# Side-chain choices in a minibinder for an archaeal DUF504 protein

The target is a DUF504 domain-containing protein from Archaea.

Target sequence: MKNPKTARDTLLKIFWVMGSLSDVIIEILHRGAPGDVKRIRGEDIRRVGKHWLETYSSSDIPYHRVLRIYYKGKLVFSRLKDDIVVDINELLRKDSEDP

Starting minibinder sequence: GLTLAELIALLEADPDDPVEFFYLFVAAMEAYDATFERLEREAGEEDLEAVARERSRVMDRLMEIHDRYGSRRGLTASDLRRRALERRRAAQ

Backbone model:
Amino acid sequence: MKNPKTARDTLLKIFWVMGSLSDVIIEILHRGAPGDVKRIRGEDIRRVGKHWLETYSSSDIPYHRVLRIYYKGKLVFSRLKDDIVVDINELLRKDSEDP
Amino acid sequence: GLTLAELIALLEADPDDPVEFFYLFVAAMEAYDATFERLEREAGEEDLEAVARERSRVMDRLMEIHDRYGSRRGLTASDLRRRALERRRAAQ
Repeated sequence: MKNPKTARDTLLKIFWVMGSLSDVIIEILHRGAPGDVKRIRGEDIRRVGKHWLETYSSSDIPYHRVLRIYYKGKLVFSRLKDDIVVDINELLRKDSEDP
Repeated sequence: GLTLAELIALLEADPDDPVEFFYLFVAAMEAYDATFERLEREAGEEDLEAVARERSRVMDRLMEIHDRYGSRRGLTASDLRRRALERRRAAQ
């Protein structure tokens, strides 16, 4: 599946530019939650690993479970066809110029 | 413009100036995206797995280069970005 690597790319780019994931919200597949989605705050991510997201508070999250990534409230990654995604490179270029 | 391979070579040459490194890395990430978006769009179904492996391999290499550069100099990603912004503002 191609999108799990793109999710990792998105998070690595954000971390590279900002030095943290504190402005990130990640939505993952989670059976039993409202809409079968759980939200993970970027502060809970200990490391963006090669095969999964390592968390402080729970199990590691494989990238194929990542449905959406929001950066500063803007949707920058989605596995869902109908979502409109903002170009992360443009947002990060702006933030790298005026943090 | 420079190709992704050329940008990686410049990054691996360990430029003394952290600001130069930062902007080369920005260019490399842009070239990475353009290269793999094109390859993924143009790939036949039988090639998609190989393109995905190469995409992952090149991203790992870029992050490794970046981490090594910063570690040698005691500079975080935030430090590099801050220095680049300061240089731009001073040049205005």

Every structure and outcome here is a computed prediction about the interface, and none is a laboratory measurement.

## Helix 4 and the target's tail

Binder R88, on helix 4, only grazes target E97. Should R to H at position 88 be considered a gain-of-binding variant? No, it is predicted to lose binding against the starting design, our incumbent, or best design so far. The variant has no reliable pose, but histidine, shorter and mostly uncharged, may suit the target's acidic tail less well.

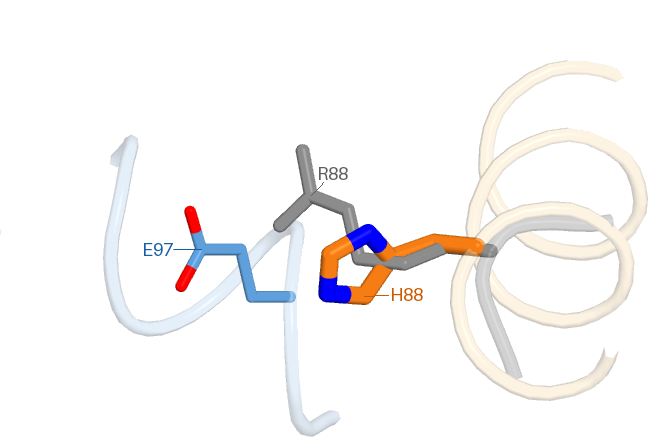
R to H at position 88, overlaid on the incumbent's pose near target E97, with the old side chain gray, the new one orange and the target blue. Only one of the repeated predictions is pictured each time, with dashes for its possible hydrogen bonds; a bond that most other predictions lack is treated as absent in the text.

One turn back, binder L85 lightly brushes target S96. With L to I at position 85, does the binder still hold on as well as before? Yes, about as well in the prediction, and the incumbent stays. Isoleucine makes the same faint contact, so the change in branching probably matters little.

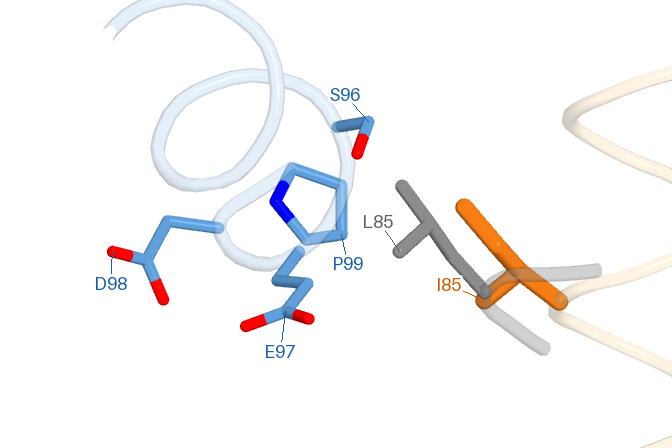
L to I at position 85, with target S96, E97, D98 and P99.

Back at the binder arginine that skims target E97, should R to Q at position 88 be avoided? Yes, predicted binding drops. The variant cannot be placed with confidence, though two setbacks here suggest that arginine's charge or reach is useful.

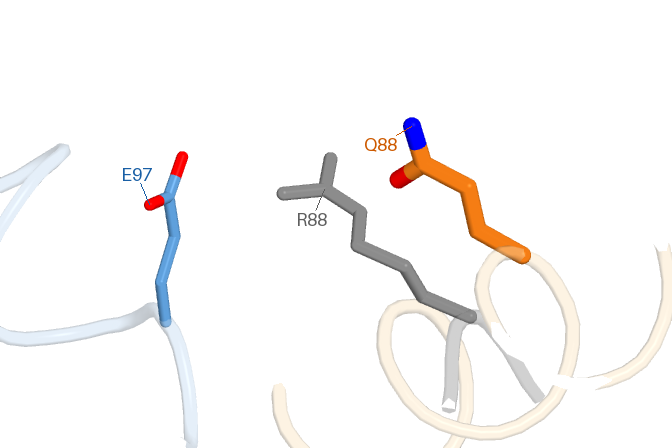
R to Q at position 88, with target E97.

Binder R81 hydrogen-bonds to the backbone of target V17 and rests against V17 and S96. Would you expect R to E at position 81 to help the binder engage? No, it should hinder engagement greatly. No dependable pose emerges, and a likely cause is that glutamate cannot donate a hydrogen bond to a backbone carbonyl as arginine can.

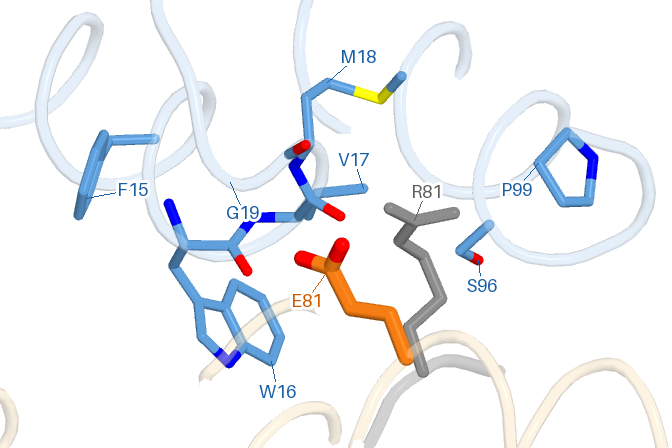
R to E at position 81, overlaid on the incumbent's pose near target V17, M18 and S96.

## Around the target's L12, K13 and W16

On helix 2, binder V26 lies against target W16. Does V to A at position 26 count as a gain-of-binding variant? No, predicted binding is about the same, so valine stays. Alanine still reaches W16, which suggests that valine's extra methyl groups add little.

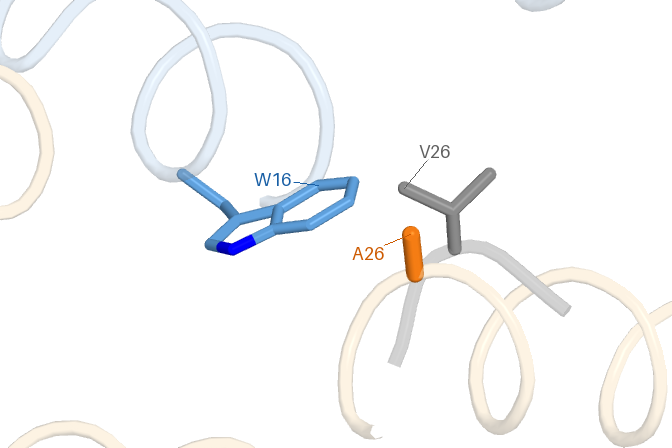
V to A at position 26, with target W16.

Binder D33 forms a salt bridge with target K13. Does the variant with D to K at position 33 keep as good a hold? No, it is predicted to hold on less well. Its placement is uncertain, but the new lysine plausibly repels K13.

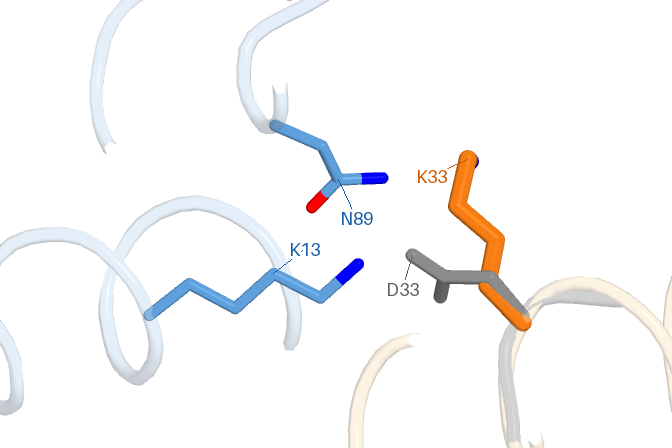
D to K at position 33, overlaid on the incumbent's pose near target K13 and N89.

On helix 3, binder M63 leans on target L12. Should M to T at position 63 be avoided? No, it greatly boosts predicted binding, and this variant becomes the incumbent. Threonine meets target W16 instead of L12. Elsewhere, binder M59, A77 and S78 gain contacts with target W16, F15 and G19, respectively, while binder V26 leaves W16. The shorter side chain may let the two proteins settle closer together.

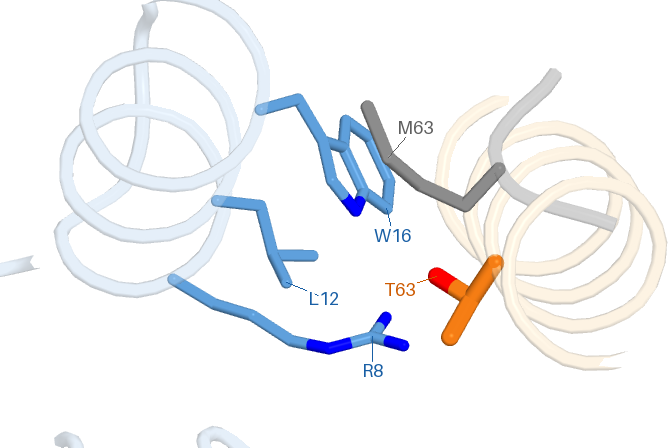
M to T at position 63, with target R8, L12 and W16.

Binder A77, on helix 4, now nestles against target F15 and G19. Would you expect A to Y at position 77 to help engagement? No, it should hinder it severely. No convincing pose is found, probably because this snug spot has no room for a ring.

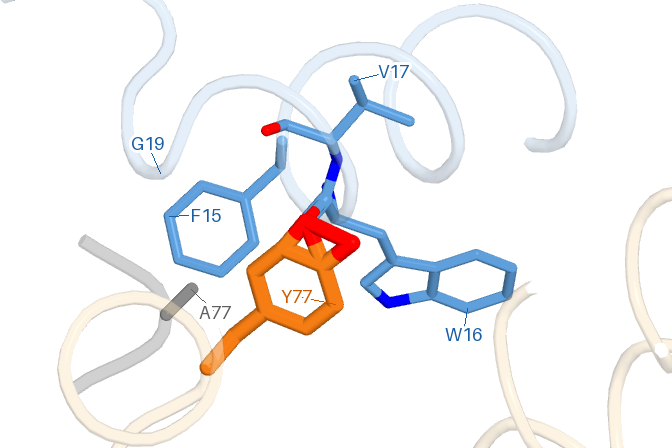
A to Y at position 77, with target F15, W16, V17 and G19.

Binder F25, on helix 2, presses against target W16. Should F to W at position 25 be considered a gain in binding? No, a large loss is predicted. Without a trustworthy pose the reason is a guess, but the larger ring may not fit beside W16.

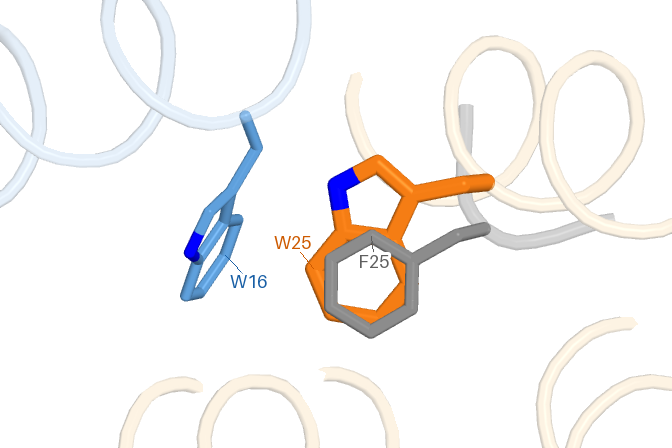
F to W at position 25, with target W16.

Binder M29 touches both K13 and W16 of the target. After M to L at position 29, does the binder hold on as well as before? Yes, and even better in the prediction, so leucine joins T63 in the incumbent. It keeps only the W16 contact, while binder R88 gains a hydrogen bond to the backbone of target S96. Leucine is less flexible than methionine and may fit the ring more neatly.

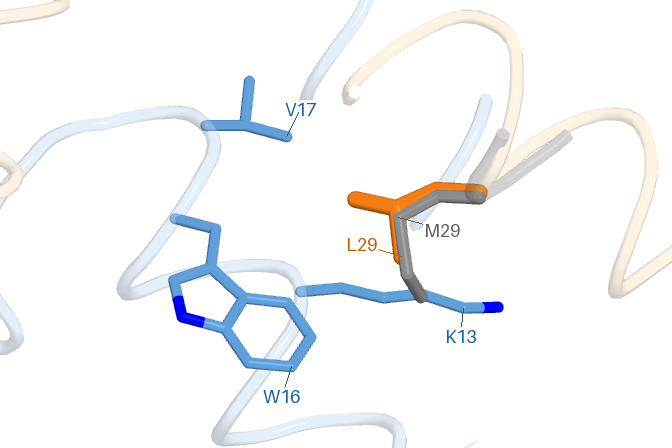
M to L at position 29, with target K13, W16 and V17.

## From the rim to the central patch

Binder R89 sits against P99, the target's last residue. Should R to W at position 89 be avoided? Not necessarily; it is predicted to be neutral, though it is not carried forward. Tryptophan scarcely reaches P99, and binder R88 loses its bond to target S96, so neither contact seems essential.

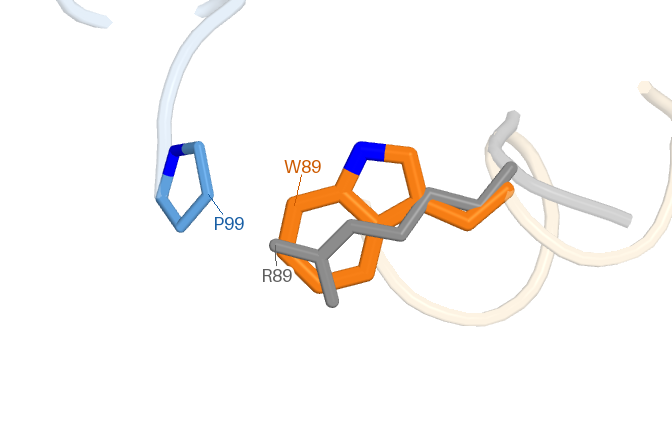
R to W at position 89, with target P99.

Binder L29 rests on target W16. Would you expect L to W at position 29 to improve engagement? No, it is expected to weaken it sharply. Tryptophan touches target D9, K13 and W16, but binder M59 loses contact with D9. Despite its wider reach, the bulky ring probably disturbs the surrounding fit.

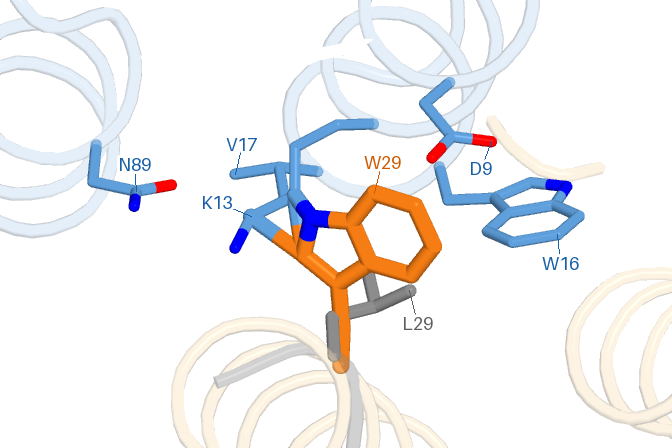
L to W at position 29, with target D9, K13 and W16.

Return to the binder alanine beside target F15 and G19. Is A to N at position 77 a gain-of-binding variant? No, modelled binding falls. Asparagine keeps both contacts and hydrogen-bonds to the F15 backbone. Binder L29 picks up target K13, and binder R88 trades its bond to target S96 for a salt bridge with E97, but binder S78 loses target G19. As with tyrosine, added size seems to be the cost.

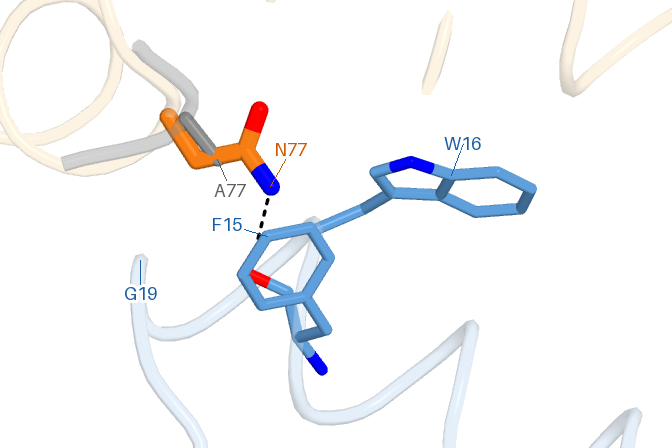
A to N at position 77, with target F15, W16 and G19.

Binder D33 now pairs its salt bridge to target K13 with a hydrogen bond to target N89. Does the variant with D to S at position 33 still hold on as well? Yes, its predicted hold is even better, and it becomes the incumbent. Serine hydrogen-bonds to both partners. Binder Y32 gains contact with K13, and binder E37 bonds to N89, although it also nears the like-charged target D87. A small polar group may let these neighbors approach, making up for the salt bridge.

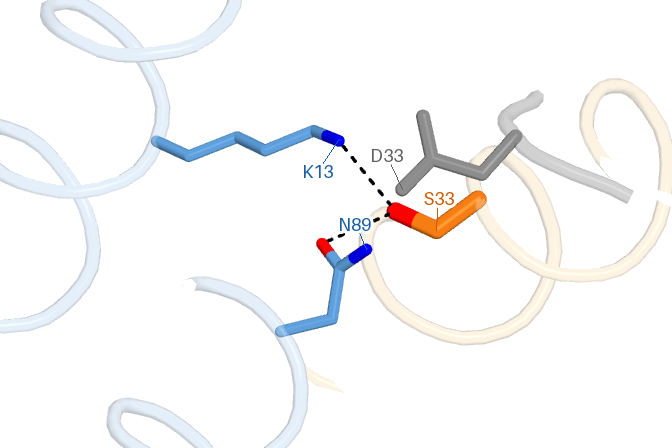
D to S at position 33, with target K13 and N89.

## Along the target's helix from R8 to M18

Binder M59 stretches across target D9, L12 and W16. Is M to N at position 59 a mutation to avoid? Yes, computed binding drops steeply. Asparagine hydrogen-bonds to target R8 and D9 but gives up the packing, and those bonds apparently cannot replace buried nonpolar surface.

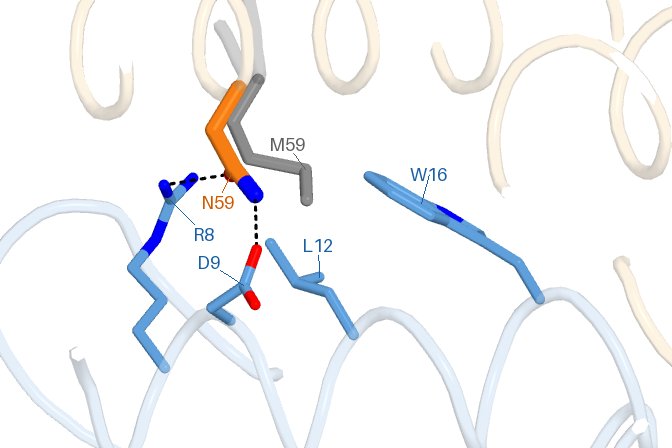
M to N at position 59, with target R8, D9, L12 and W16.

Binder T63 contacts target W16. Would you expect T to A at position 63 to help the binder engage? No, predicted engagement seems unaffected, and threonine stays. Alanine also touches W16, suggesting that threonine's advantage over methionine comes from its small size more than its hydroxyl.

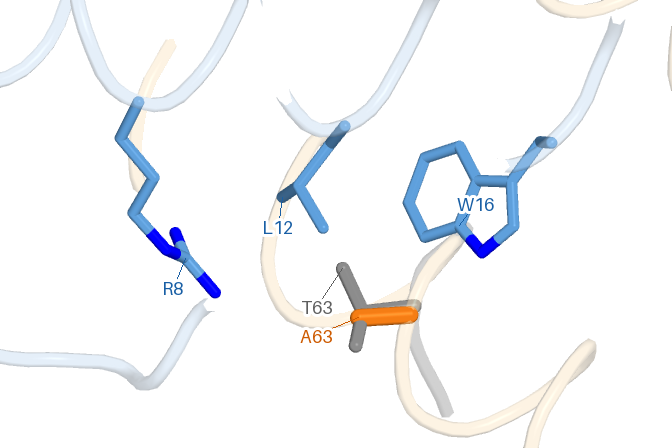
T to A at position 63, with target R8, L12 and W16.

Binder F25 still lies against target W16. Should F to E at position 25 be considered a gain-of-binding variant? No, it is predicted to bind far less well. Glutamate keeps touching W16, and binder L62 joins it, so the contacts alone do not explain the loss. A charged group is presumably a poor substitute for a phenyl ring here.

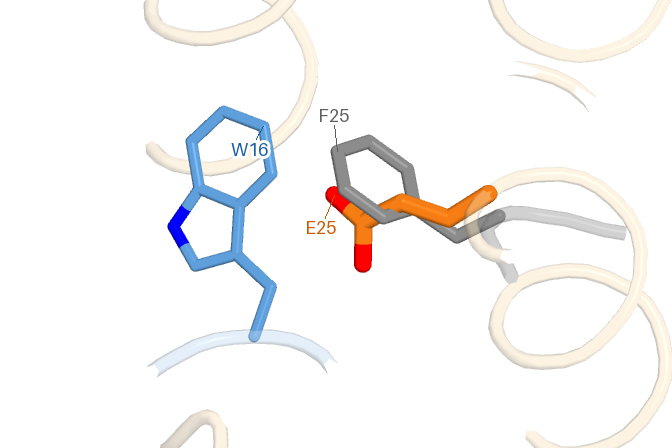
F to E at position 25, with target W16.

In the incumbent, R81 bonds to the backbone of target V17 and lies along target M18. With R to W at position 81, does the binder hold on as well as before? No, its predicted hold is much weaker. Tryptophan keeps the M18 contact but loses the backbone bond. Binder A77 also leaves target G19, and binder R88 loses a bond to the backbone of target E97. Together with the glutamate variant, this points to arginine's hydrogen bond as an anchor for helix 4.

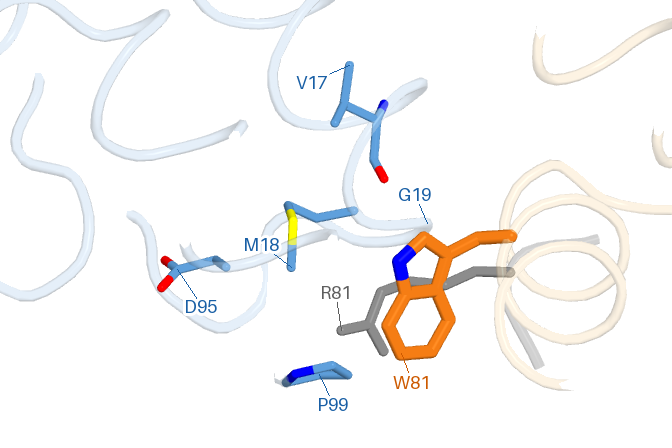
R to W at position 81, with target V17, M18 and G19.

## The whole interface

The best design carries M to T at position 63, M to L at position 29 and D to S at position 33. It is predicted to bind far better than the start, with a confidently modelled interface.

Final sequence: GLTLAELIALLEADPDDPVEFFYLFVAALEAYSATFERLEREAGEEDLEAVARERSRVMDRLTEIHDRYGSRRGLTASDLRRRALERRRAAQ

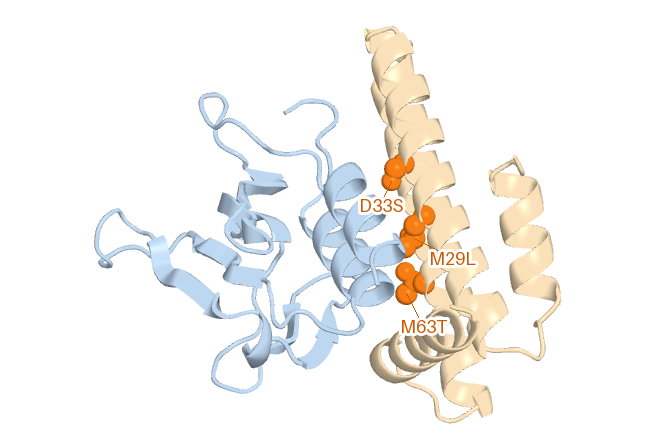
The final complex, with the target pale blue, the binder pale orange and the side chains that differ from the start as orange spheres.

The predictions favor a binder that surrounds target W16 with well-sized nonpolar side chains: phenylalanine at 25, leucine at 29 and methionine at 59. They favor small residues nearby, with threonine or alanine at 63, alanine at 77, and serine at 33 to bond with target K13 and N89. Arginine is preferred at 81, for the backbone of target V17, and at 88, beside the acidic tail. The modelled salt bridges from binder R55 to target D9, and from binder D60 to target R8 and K50, remain in the final design, though no variant tests them.

Binder positions 26, 85 and 89 tolerate the mutations tried. The predictions disfavor extra bulk at 25, 29 or 77, a charged or polar replacement at 25 or 59, a positive charge at 33, and the loss of arginine at 81 or 88.